# Shaping an antibody around a methionine on HigA

A methionine at the end of a helix marks this site on the target, an addiction module antidote protein of the HigA family. The binder is an antibody Fv with a heavy chain (HC) and a light chain (LC). All structures and outcomes described here are computed, not measured.

Target sequence: MKKKLHPVHPGEVLWEEFLKPMGISQNRLAVNIGVPPRRINEIVLGKRGITADTALRLAKFFGASAEFWLGLQSQYDLDVTAEELGERLEQEVRAYANAV

Starting design: VH: EVKLHQSGAELVNPGASVKISCKAPGYTYPLYAIEWVKQRPGHGLEWIGEILLGYGKANYNEKFKDKATFTADTSSNTAYMQLSSLTSDDSAVYYCAKGGYGYWGQGTTVTVSS VL: DIELTQSPSSMYASLGERVTITCKASQDIYNDINWFQQKPGKSPKTLIYHAAILEDGVPSRFSGSGSGQDYSLIISSLEFEDMGIYYCLQSINLPQTFGGGTKLELK

The two are predicted to dock like this:
Amino acid sequence: MKKKLHPVHPGEVLWEEFLKPMGISQNRLAVNIGVPPRRINEIVLGKRGITADTALRLAKFFGASAEFWLGLQSQYDLDVTAEELGERLEQEVRAYANAV
Amino acid sequence: EVKLHQSGAELVNPGASVKISCKAPGYTYPLYAIEWVKQRPGHGLEWIGEILLGYGKANYNEKFKDKATFTADTSSNTAYMQLSSLTSDDSAVYYCAKGGYGYWGQGTTVTVSS
Amino acid sequence: DIELTQSPSSMYASLGERVTITCKASQDIYNDINWFQQKPGKSPKTLIYHAAILEDGVPSRFSGSGSGQDYSLIISSLEFEDMGIYYCLQSINLPQTFGGGTKLELK
Repeated sequence: MKKKLHPVHPGEVLWEEFLKPMGISQNRLAVNIGVPPRRINEIVLGKRGITADTALRLAKFFGASAEFWLGLQSQYDLDVTAEELGERLEQEVRAYANAV
Repeated sequence: EVKLHQSGAELVNPGASVKISCKAPGYTYPLYAIEWVKQRPGHGLEWIGEILLGYGKANYNEKFKDKATFTADTSSNTAYMQLSSLTSDDSAVYYCAKGGYGYWGQGTTVTVSS
Repeated sequence: DIELTQSPSSMYASLGERVTITCKASQDIYNDINWFQQKPGKSPKTLIYHAAILEDGVPSRFSGSGSGQDYSLIISSLEFEDMGIYYCLQSINLPQTFGGGTKLELK
């Protein structure tokens, strides 16, 4: 597998690409999407994932899609799990031939 | 160092419109908020609203919803505020600021003549 | 709308004096408060954001404190260049709202 520098947590995207450049505090976001401030803080710190509930709330607040947020989470989960599995995926799974 | 640059002072007739520009050179971020603020002589500061340059999405103070219209040109990193149906109450200095208020424009004075 | 009540509306202070300006919100604003300084003929300049975080390049004699509805800007030792008008701003809820301002003049 090619070099992979760092799995990108969706909380890093939320902070670096949305909150910070827009000048929105974590507390402002939390209040305005109706969630506890701790939830937003834990997401930004990479300690909590984005659920469908949170994705819908973020999408409504920012005007982006819920699928965007869930896609970031899914990609993160895949990246972390692939690192944890290492060679086990190749060793334990036999690919099914050429299904269409 | 990044600063916001606003268009020059305007002297306008009652009932006219004016369009103020706010340019953020050196910013290439796709999502970026510009805040618009009004200051009348001898009065405090009033938030007019904000625009996200990337999406062109705007949030208006209800007080200004029929007065101000925000637009943006993301290719030039420029936000615009149009003020319509001008009256003497609209004579003020208008500021833009980056979201979070770390950077402010120099202000644009609008004077509505009688 | 969230109302911010700034106190005092104006004050005189001597060089070296500790100055405190207060901002009371009509409801909890969750530390989402900015403090600005504005000198005559100039744009506002951000001093403090998120209640207590000092903006880059702002002298350390400025500090912010508070929680809930009650917030303060503190100048530990007043200097001549600190004269001007000070504003608080909440952006926890839209519309964002400013305090009425505090004019700080040399005694």

Numbering is sequential along each chain, not by an antibody scheme. Initially, HC loops gather around target F18, P21 and M22, while LC loops meet target S25 and the following helix. Each step modifies the current lead, the best design so far, and is ranked against it.

## Step 1: HC L31M + LC Y30S

Problem: HC L31 rests against target F18. LC Y30 contacts target N27 and V31, with a backbone hydrogen bond to the former. How do methionine and serine compare?

Solution: The variant ranks lower, and the starting design stays. No reliable pose emerges, so the loss of aromatic packing is only a possible explanation.

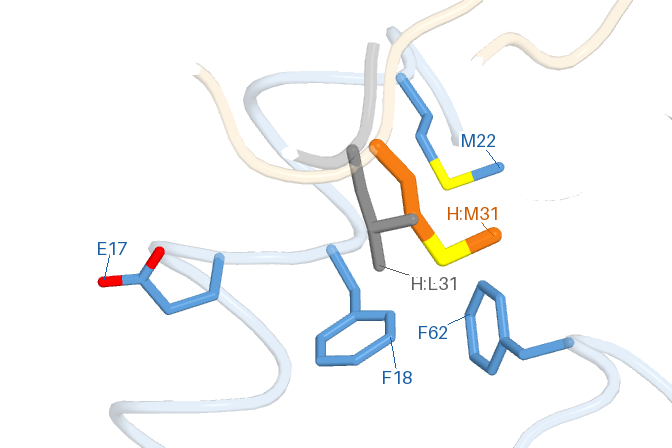
HC L31M near target E17, F18, M22 and F62, with the old side chain gray, the new one orange and target residues blue. Dashes in these pictures mark polar contacts in a single prediction; the discussion ignores those that don't recur across predictions.

## Step 2: LC Y30E + LC I92L

Problem: Both original residues contact target N27 and V31. LC I92 also meets target R28 and hydrogen-bonds through its backbone to target N32. What follows from adding an acid and moving a branch?

Solution: The pair ranks far lower and is dropped. Its placement is uncertain, but glutamate may suit the nonpolar target V31 poorly, and leucine may fit the helix differently.

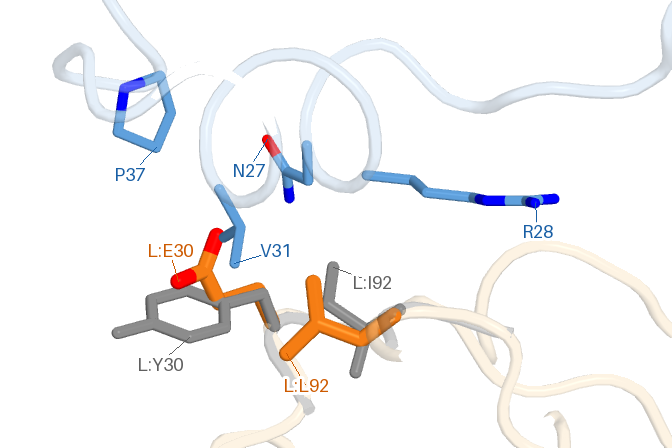
LC Y30E + LC I92L, overlaid on the earlier pose, with target N27, R28, V31 and P37.

## Step 3: HC L53I + LC N93L

Problem: HC L53 has no lasting target contact, and LC N93 only grazes target V31 and N32. Do such peripheral positions matter?

Solution: This design ranks higher and becomes the current lead. Contacts at both positions are unchanged and do not explain the gain.

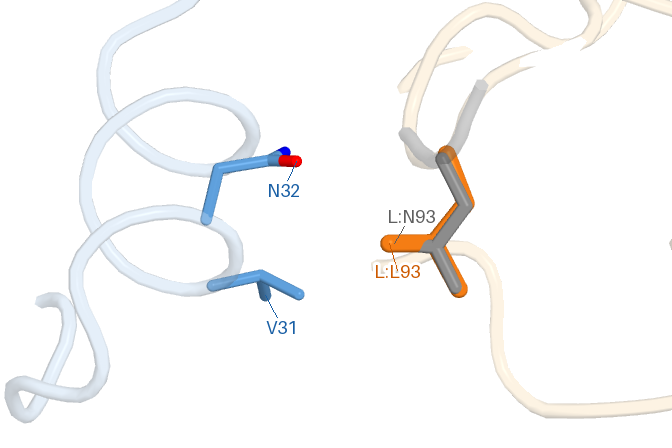
LC N93L beside target V31 and N32.

## Step 4: HC G99D + HC G100L

Problem: Both CDR-H3 glycines brush target M22 and G23, and HC G99 also skims target P21. What happens when they acquire side chains?

Solution: The result ranks far lower, so the glycines remain. No dependable pose is found. Side chains may crowd this close approach or restrict a loop shape that glycine allows.

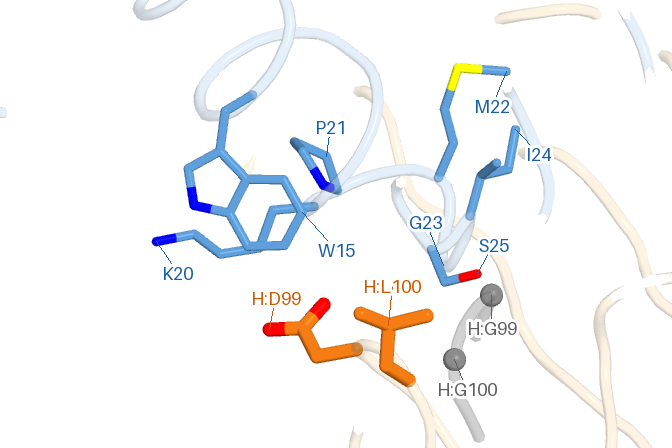
HC G99D + HC G100L near target P21, M22, G23 and their neighbors.

## Step 5: HC G100R + LC L93T

Problem: HC G100 lightly touches target M22 and G23, as LC L93 does target V31 and N32. How do two more polar residues fare?

Solution: They rank far lower and are discarded. HC R100 lies against target G23, LC T93 grazes only target V31, and LC H50 loses its packing with target S25. Arginine may nudge the chains apart, though its effect is not isolated.

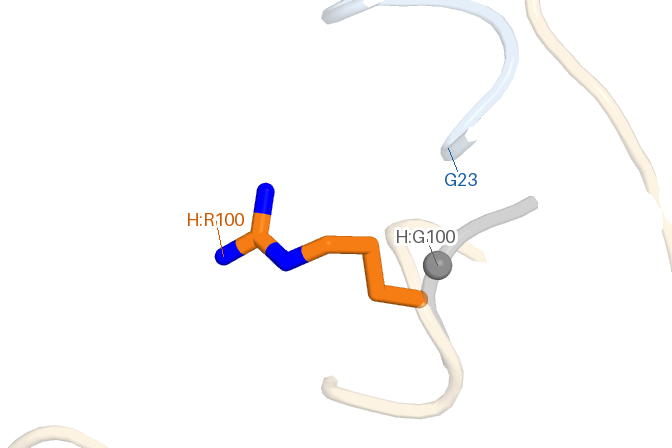
HC G100R beside target G23.

## Step 6: HC K57R + LC Q96L

Problem: In the current lead, HC K57 makes no consistent contact, and LC Q96 just reaches target R28. What do a broader cation and a nonpolar side chain bring?

Solution: The design ranks higher, and both substitutions carry forward. HC R57 now skims target F61, F62 and G63, while LC L96 still grazes target R28. Arginine's reach may help, but either substitution could be responsible.

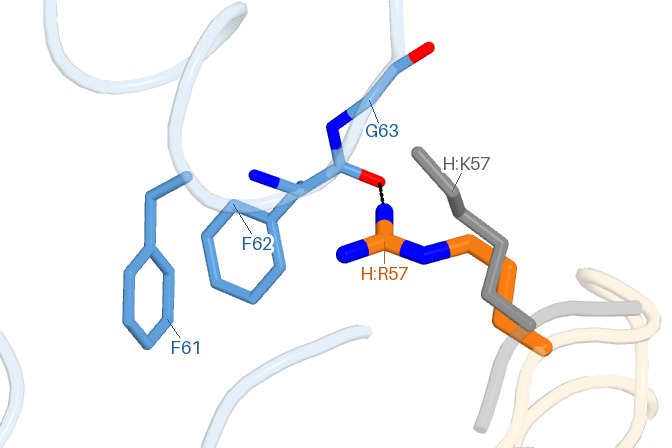
HC K57R near target F61, F62 and G63.

## Step 7: HC G100L + LC D32S

Problem: HC G100 brushes target M22 and G23, and LC D32 hydrogen-bonds to target S25. What if one grows while the other shrinks?

Solution: Ranking far lower, the variant is set aside. It cannot be placed reliably. Leucine may crowd the loop, and serine may be too short to replace aspartate's hydrogen bond.

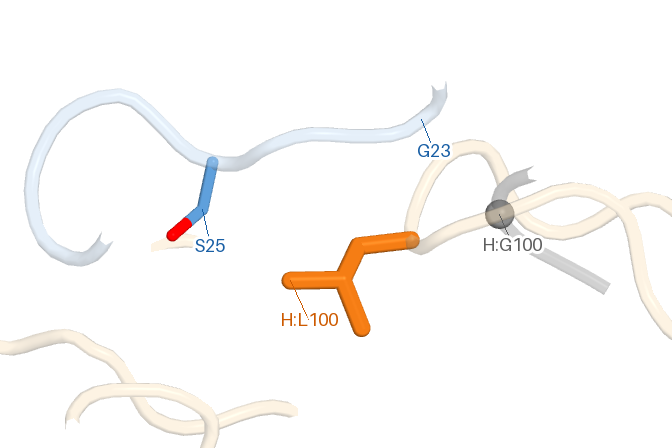
HC G100L near target G23 and S25.

## Step 8: HC Y55I + LC I92Y

Problem: HC Y55 leans on target M22. LC I92 covers target N27, R28 and V31 and bonds to target N32. What comes of trading their residue types?

Solution: The trade ranks far lower and is not kept. HC I55 meets target M22 and F61, but LC Y92 retains only target N27. Despite new packing by HC R57 and LC L94, other LC contacts with target S25, R28 and V31 disappear, suggesting that the ring unsettles the light chain.

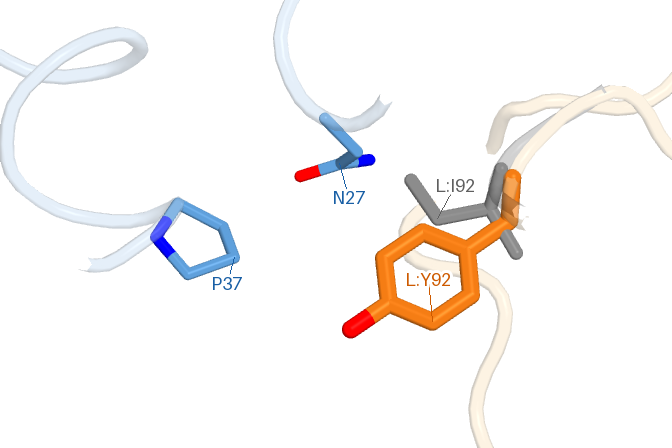
LC I92Y with target N27 and P37, the old binder overlaid on the new pose.

## Step 9: HC Y29W + LC I92P

Problem: HC Y29 sits against target P21, and LC I92 spans target N27, R28 and V31. How does the interface respond to tryptophan and proline?

Solution: The design ranks far lower, leaving the current lead in place. HC W29 finds no stable partner, and HC L31 loses target F18. LC P92 keeps only target R28 and the bond to target N32. Fresh contacts elsewhere with target M22 and R28 apparently cannot compensate.

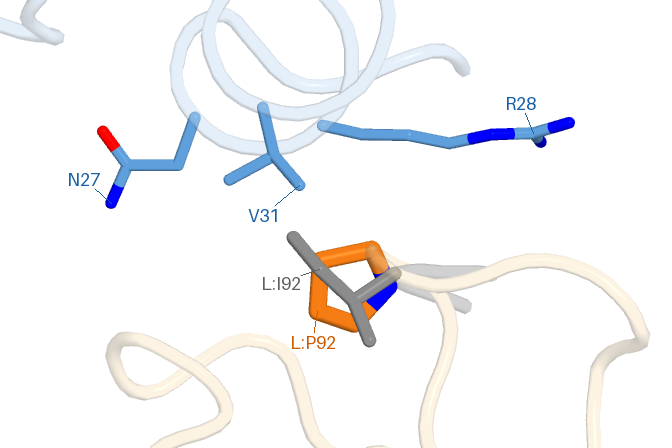
LC I92P beside target N27, R28 and V31.

## Step 10: HC Y29K + LC I92W

Problem: The same positions face target P21 and the helix around target R28, respectively. What about lysine and tryptophan?

Solution: These also rank far lower and are dropped. With no trustworthy pose, the reasons are tentative: lysine offers no flat face to target P21, and tryptophan may fit the helix poorly.

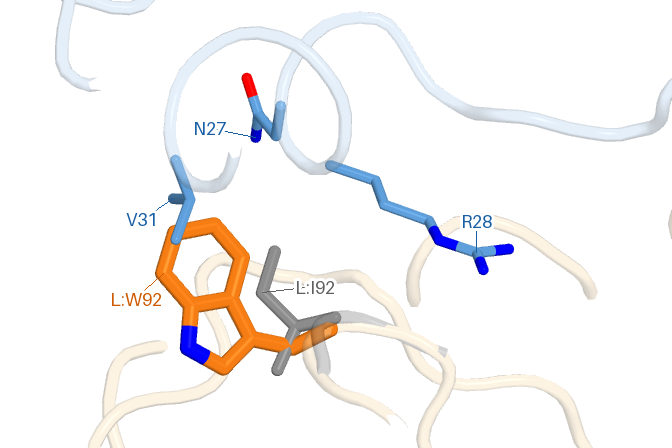
LC I92W, overlaid on the earlier pose, with target N27, R28 and V31.

## Step 11: HC A33V + LC D32A

Problem: HC A33 now only skims target P21 and M22, while LC D32 hydrogen-bonds to target S25. What does making both more hydrophobic do?

Solution: It yields a far lower rank, and neither substitution stays. The pose is unresolved. Alanine's side chain cannot supply the hydrogen bond, and valine may crowd target M22.

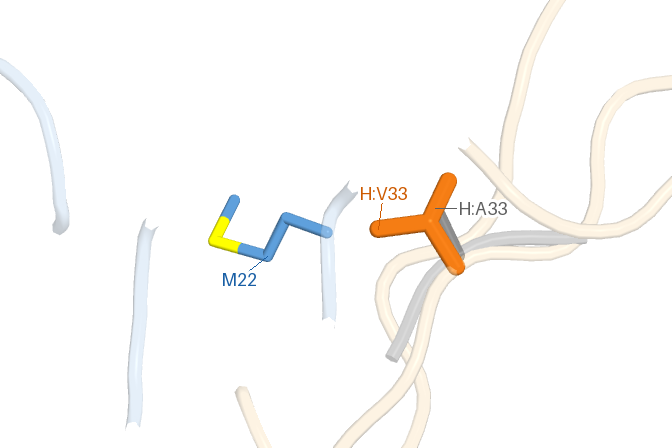
HC A33V beside target M22.

## Step 12: HC Y29S + HC K98Q

Problem: HC Y29 rests on target P21, whose backbone accepts a hydrogen bond from HC K98. How do shorter, neutral side chains compare?

Solution: They rank far lower and are rejected. Neither holds a target contact, although HC A33 gains packing with target M22. Releasing both holds on target P21 probably costs more than that returns.

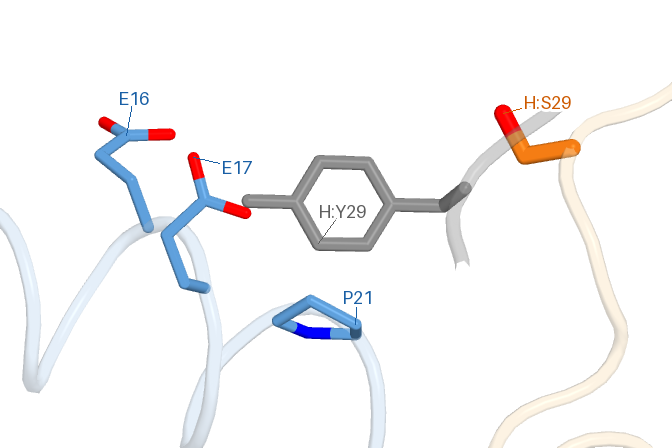
HC Y29S near target E16, E17 and P21.

## Step 13: HC Y32L + HC Y55V

Problem: HC Y32 grazes target P21 and M22, and HC Y55 lies against the latter. What happens when both rings become smaller aliphatic groups?

Solution: The variant ranks higher and takes over as the current lead. HC L32 just brushes target P21, HC V55 has no regular contact, and HC K98 loses its hydrogen bond. However, HC A33 now nestles against target M22 and forms a backbone-to-backbone hydrogen bond with target P21. Less bulk may let CDR-H1 settle closer.

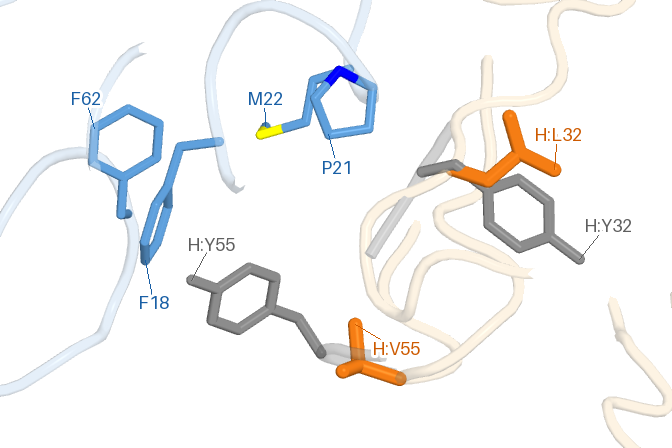
HC Y32L + HC Y55V with target F18, P21, M22 and F62.

## Step 14: LC I92E + LC L96D

Problem: LC I92 contacts target R28 and V31 and bonds to target N32, while LC L96 grazes target R28. What do two acids do beside this arginine?

Solution: The pair ranks far lower and is discarded. LC D96 forms a salt bridge with target R28, and the LC E92 backbone bonds to target N27. But the pose shifts: CDR-H1 makes different contacts with target P21 and M22, losing those of HC A33, and HC L31 leaves target F18. The charge pairing seems not to repay the rearrangement.

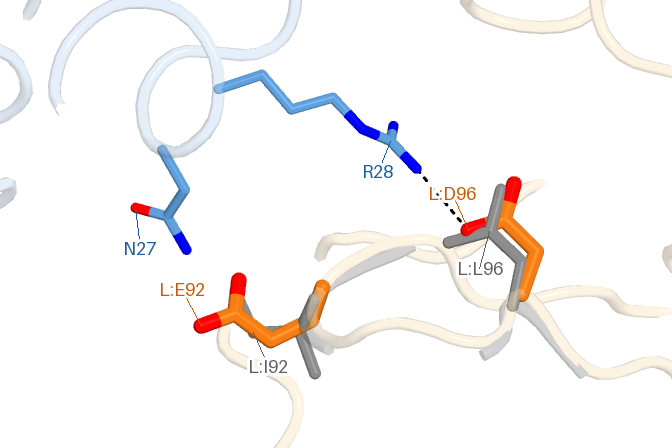
LC I92E + LC L96D with target N27 and R28, the old binder overlaid on the new pose.

## Step 15: HC L31N + LC Y30L

Problem: HC L31 touches target F18 and M22. LC Y30 covers target V31 and bonds through its backbone to target N27. How do asparagine and leucine fare?

Solution: They rank lower, so the current lead holds. HC N31 keeps both contacts and adds a hydrogen bond to the target E17 backbone. LC L30 keeps its bond but leans on target N27 instead of V31. Burying an amide among nonpolar groups, or uncovering the valine, may outweigh the added bond.

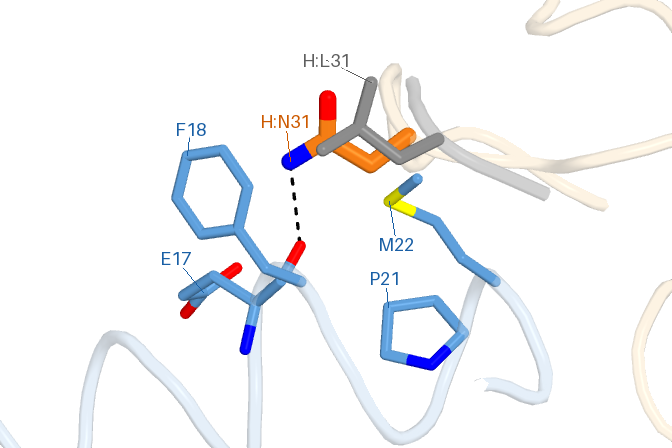
HC L31N near target E17, F18, P21 and M22.

## Step 16: HC A33G + HC G99E

Problem: HC A33 bonds to target P21 and contacts target M22, while HC G99 skims target M22 and G23. What follows from removing a methyl and adding an acid?

Solution: The rank is far lower, and both are dropped. No clear pose results. Glycine may loosen CDR-H1, and glutamate, like aspartate earlier, may lack room in CDR-H3.

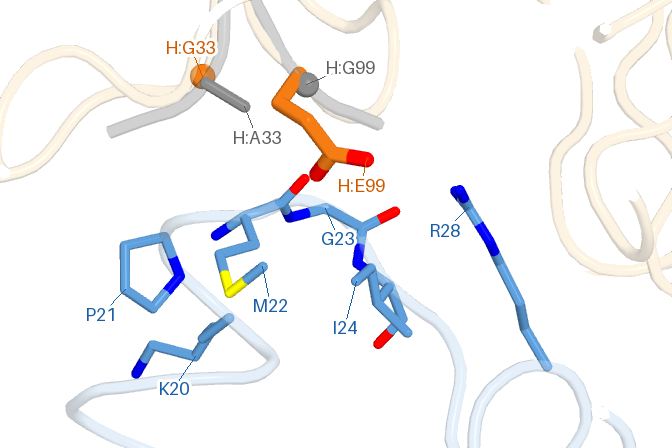
HC A33G + HC G99E, overlaid on the earlier pose, near target P21, M22, G23 and R28.

## Step 17: LC Y30T + LC I92V

Problem: Both original side chains lie against target V31, and LC I92 also meets target R28. How do smaller, branched replacements compare?

Solution: Far lower is where they rank, and neither is retained. The pose is uncertain, but the shorter side chains may leave the helix poorly covered.

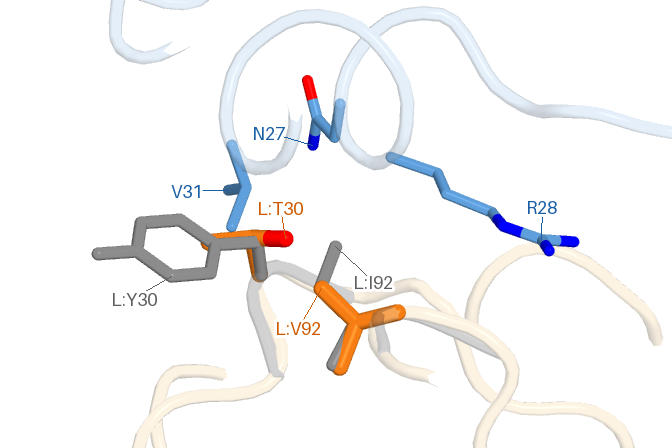
LC Y30T + LC I92V, overlaid on the earlier pose, with target N27, R28 and V31.

## Step 18: HC L52K + HC G100Y

Problem: HC L52 presses against target M22, and HC G100 brushes target G23. What do a charge and a ring change?

Solution: The variant ranks far lower and is set aside. HC Y100 rests on target G23, but HC K52 scarcely reaches target M22. HC L32 and LC L93 gain packing, while HC A33 loses its contacts and HC R57 its bond to the target F62 backbone. Either charge or bulk could be disturbing the heavy chain's fit.

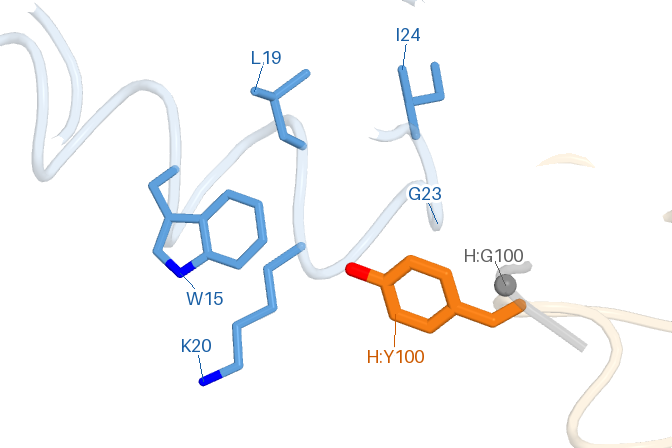
HC G100Y near target W15, L19, K20, G23 and I24.

## The resulting design

The best design comes from step 13 and ranks far higher than the start, with a confidently predicted interface. It carries HC Y32L + HC L53I + HC Y55V + HC K57R + LC N93L + LC Q96L.

Final design: VH: EVKLHQSGAELVNPGASVKISCKAPGYTYPLLAIEWVKQRPGHGLEWIGEILIGVGRANYNEKFKDKATFTADTSSNTAYMQLSSLTSDDSAVYYCAKGGYGYWGQGTTVTVSS VL: DIELTQSPSSMYASLGERVTITCKASQDIYNDINWFQQKPGKSPKTLIYHAAILEDGVPSRFSGSGSGQDYSLIISSLEFEDMGIYYCLQSILLPLTFGGGTKLELK

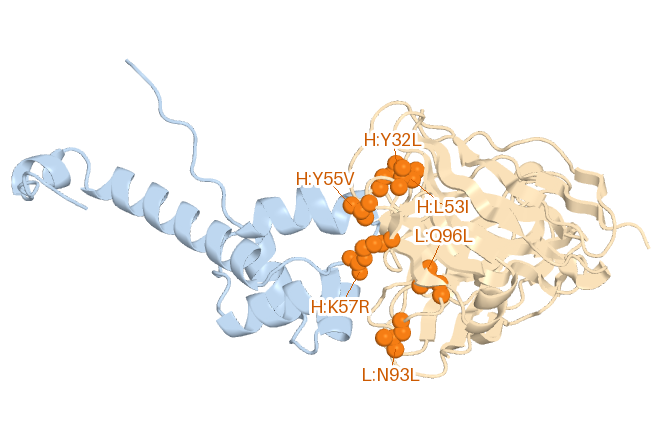
The final complex, with the target pale blue, the binder pale orange and side chains that differ from the start as orange spheres.

## What this target wants

Substitutions always come in pairs here, so preferences at single positions are inferences. Around target F18, P21 and M22, the predictions favor nonpolar packing from HC Y29, L31 and L52, with the small HC A33 close enough for a backbone hydrogen bond. Smaller aliphatic residues at HC 32 and 55 suit this arrangement, and HC R57 reaches the target F62 backbone.

Along the next helix, they favor aromatic LC Y30 and branched LC I92 over target V31, with the backbones of LC Y30, S91 and I92 bonding to target N27, R28 and N32, respectively. Polar LC D32 and H50 meet target S25, and leucines suit the lightly contacting LC 93 and 96.

The predictions argue against adding side chains at HC G99 or G100, replacing LC I92 even conservatively, or removing the LC Y30 ring or LC D32 carboxylate. They also disfavor gaining a hydrogen bond or salt bridge at the expense of established packing.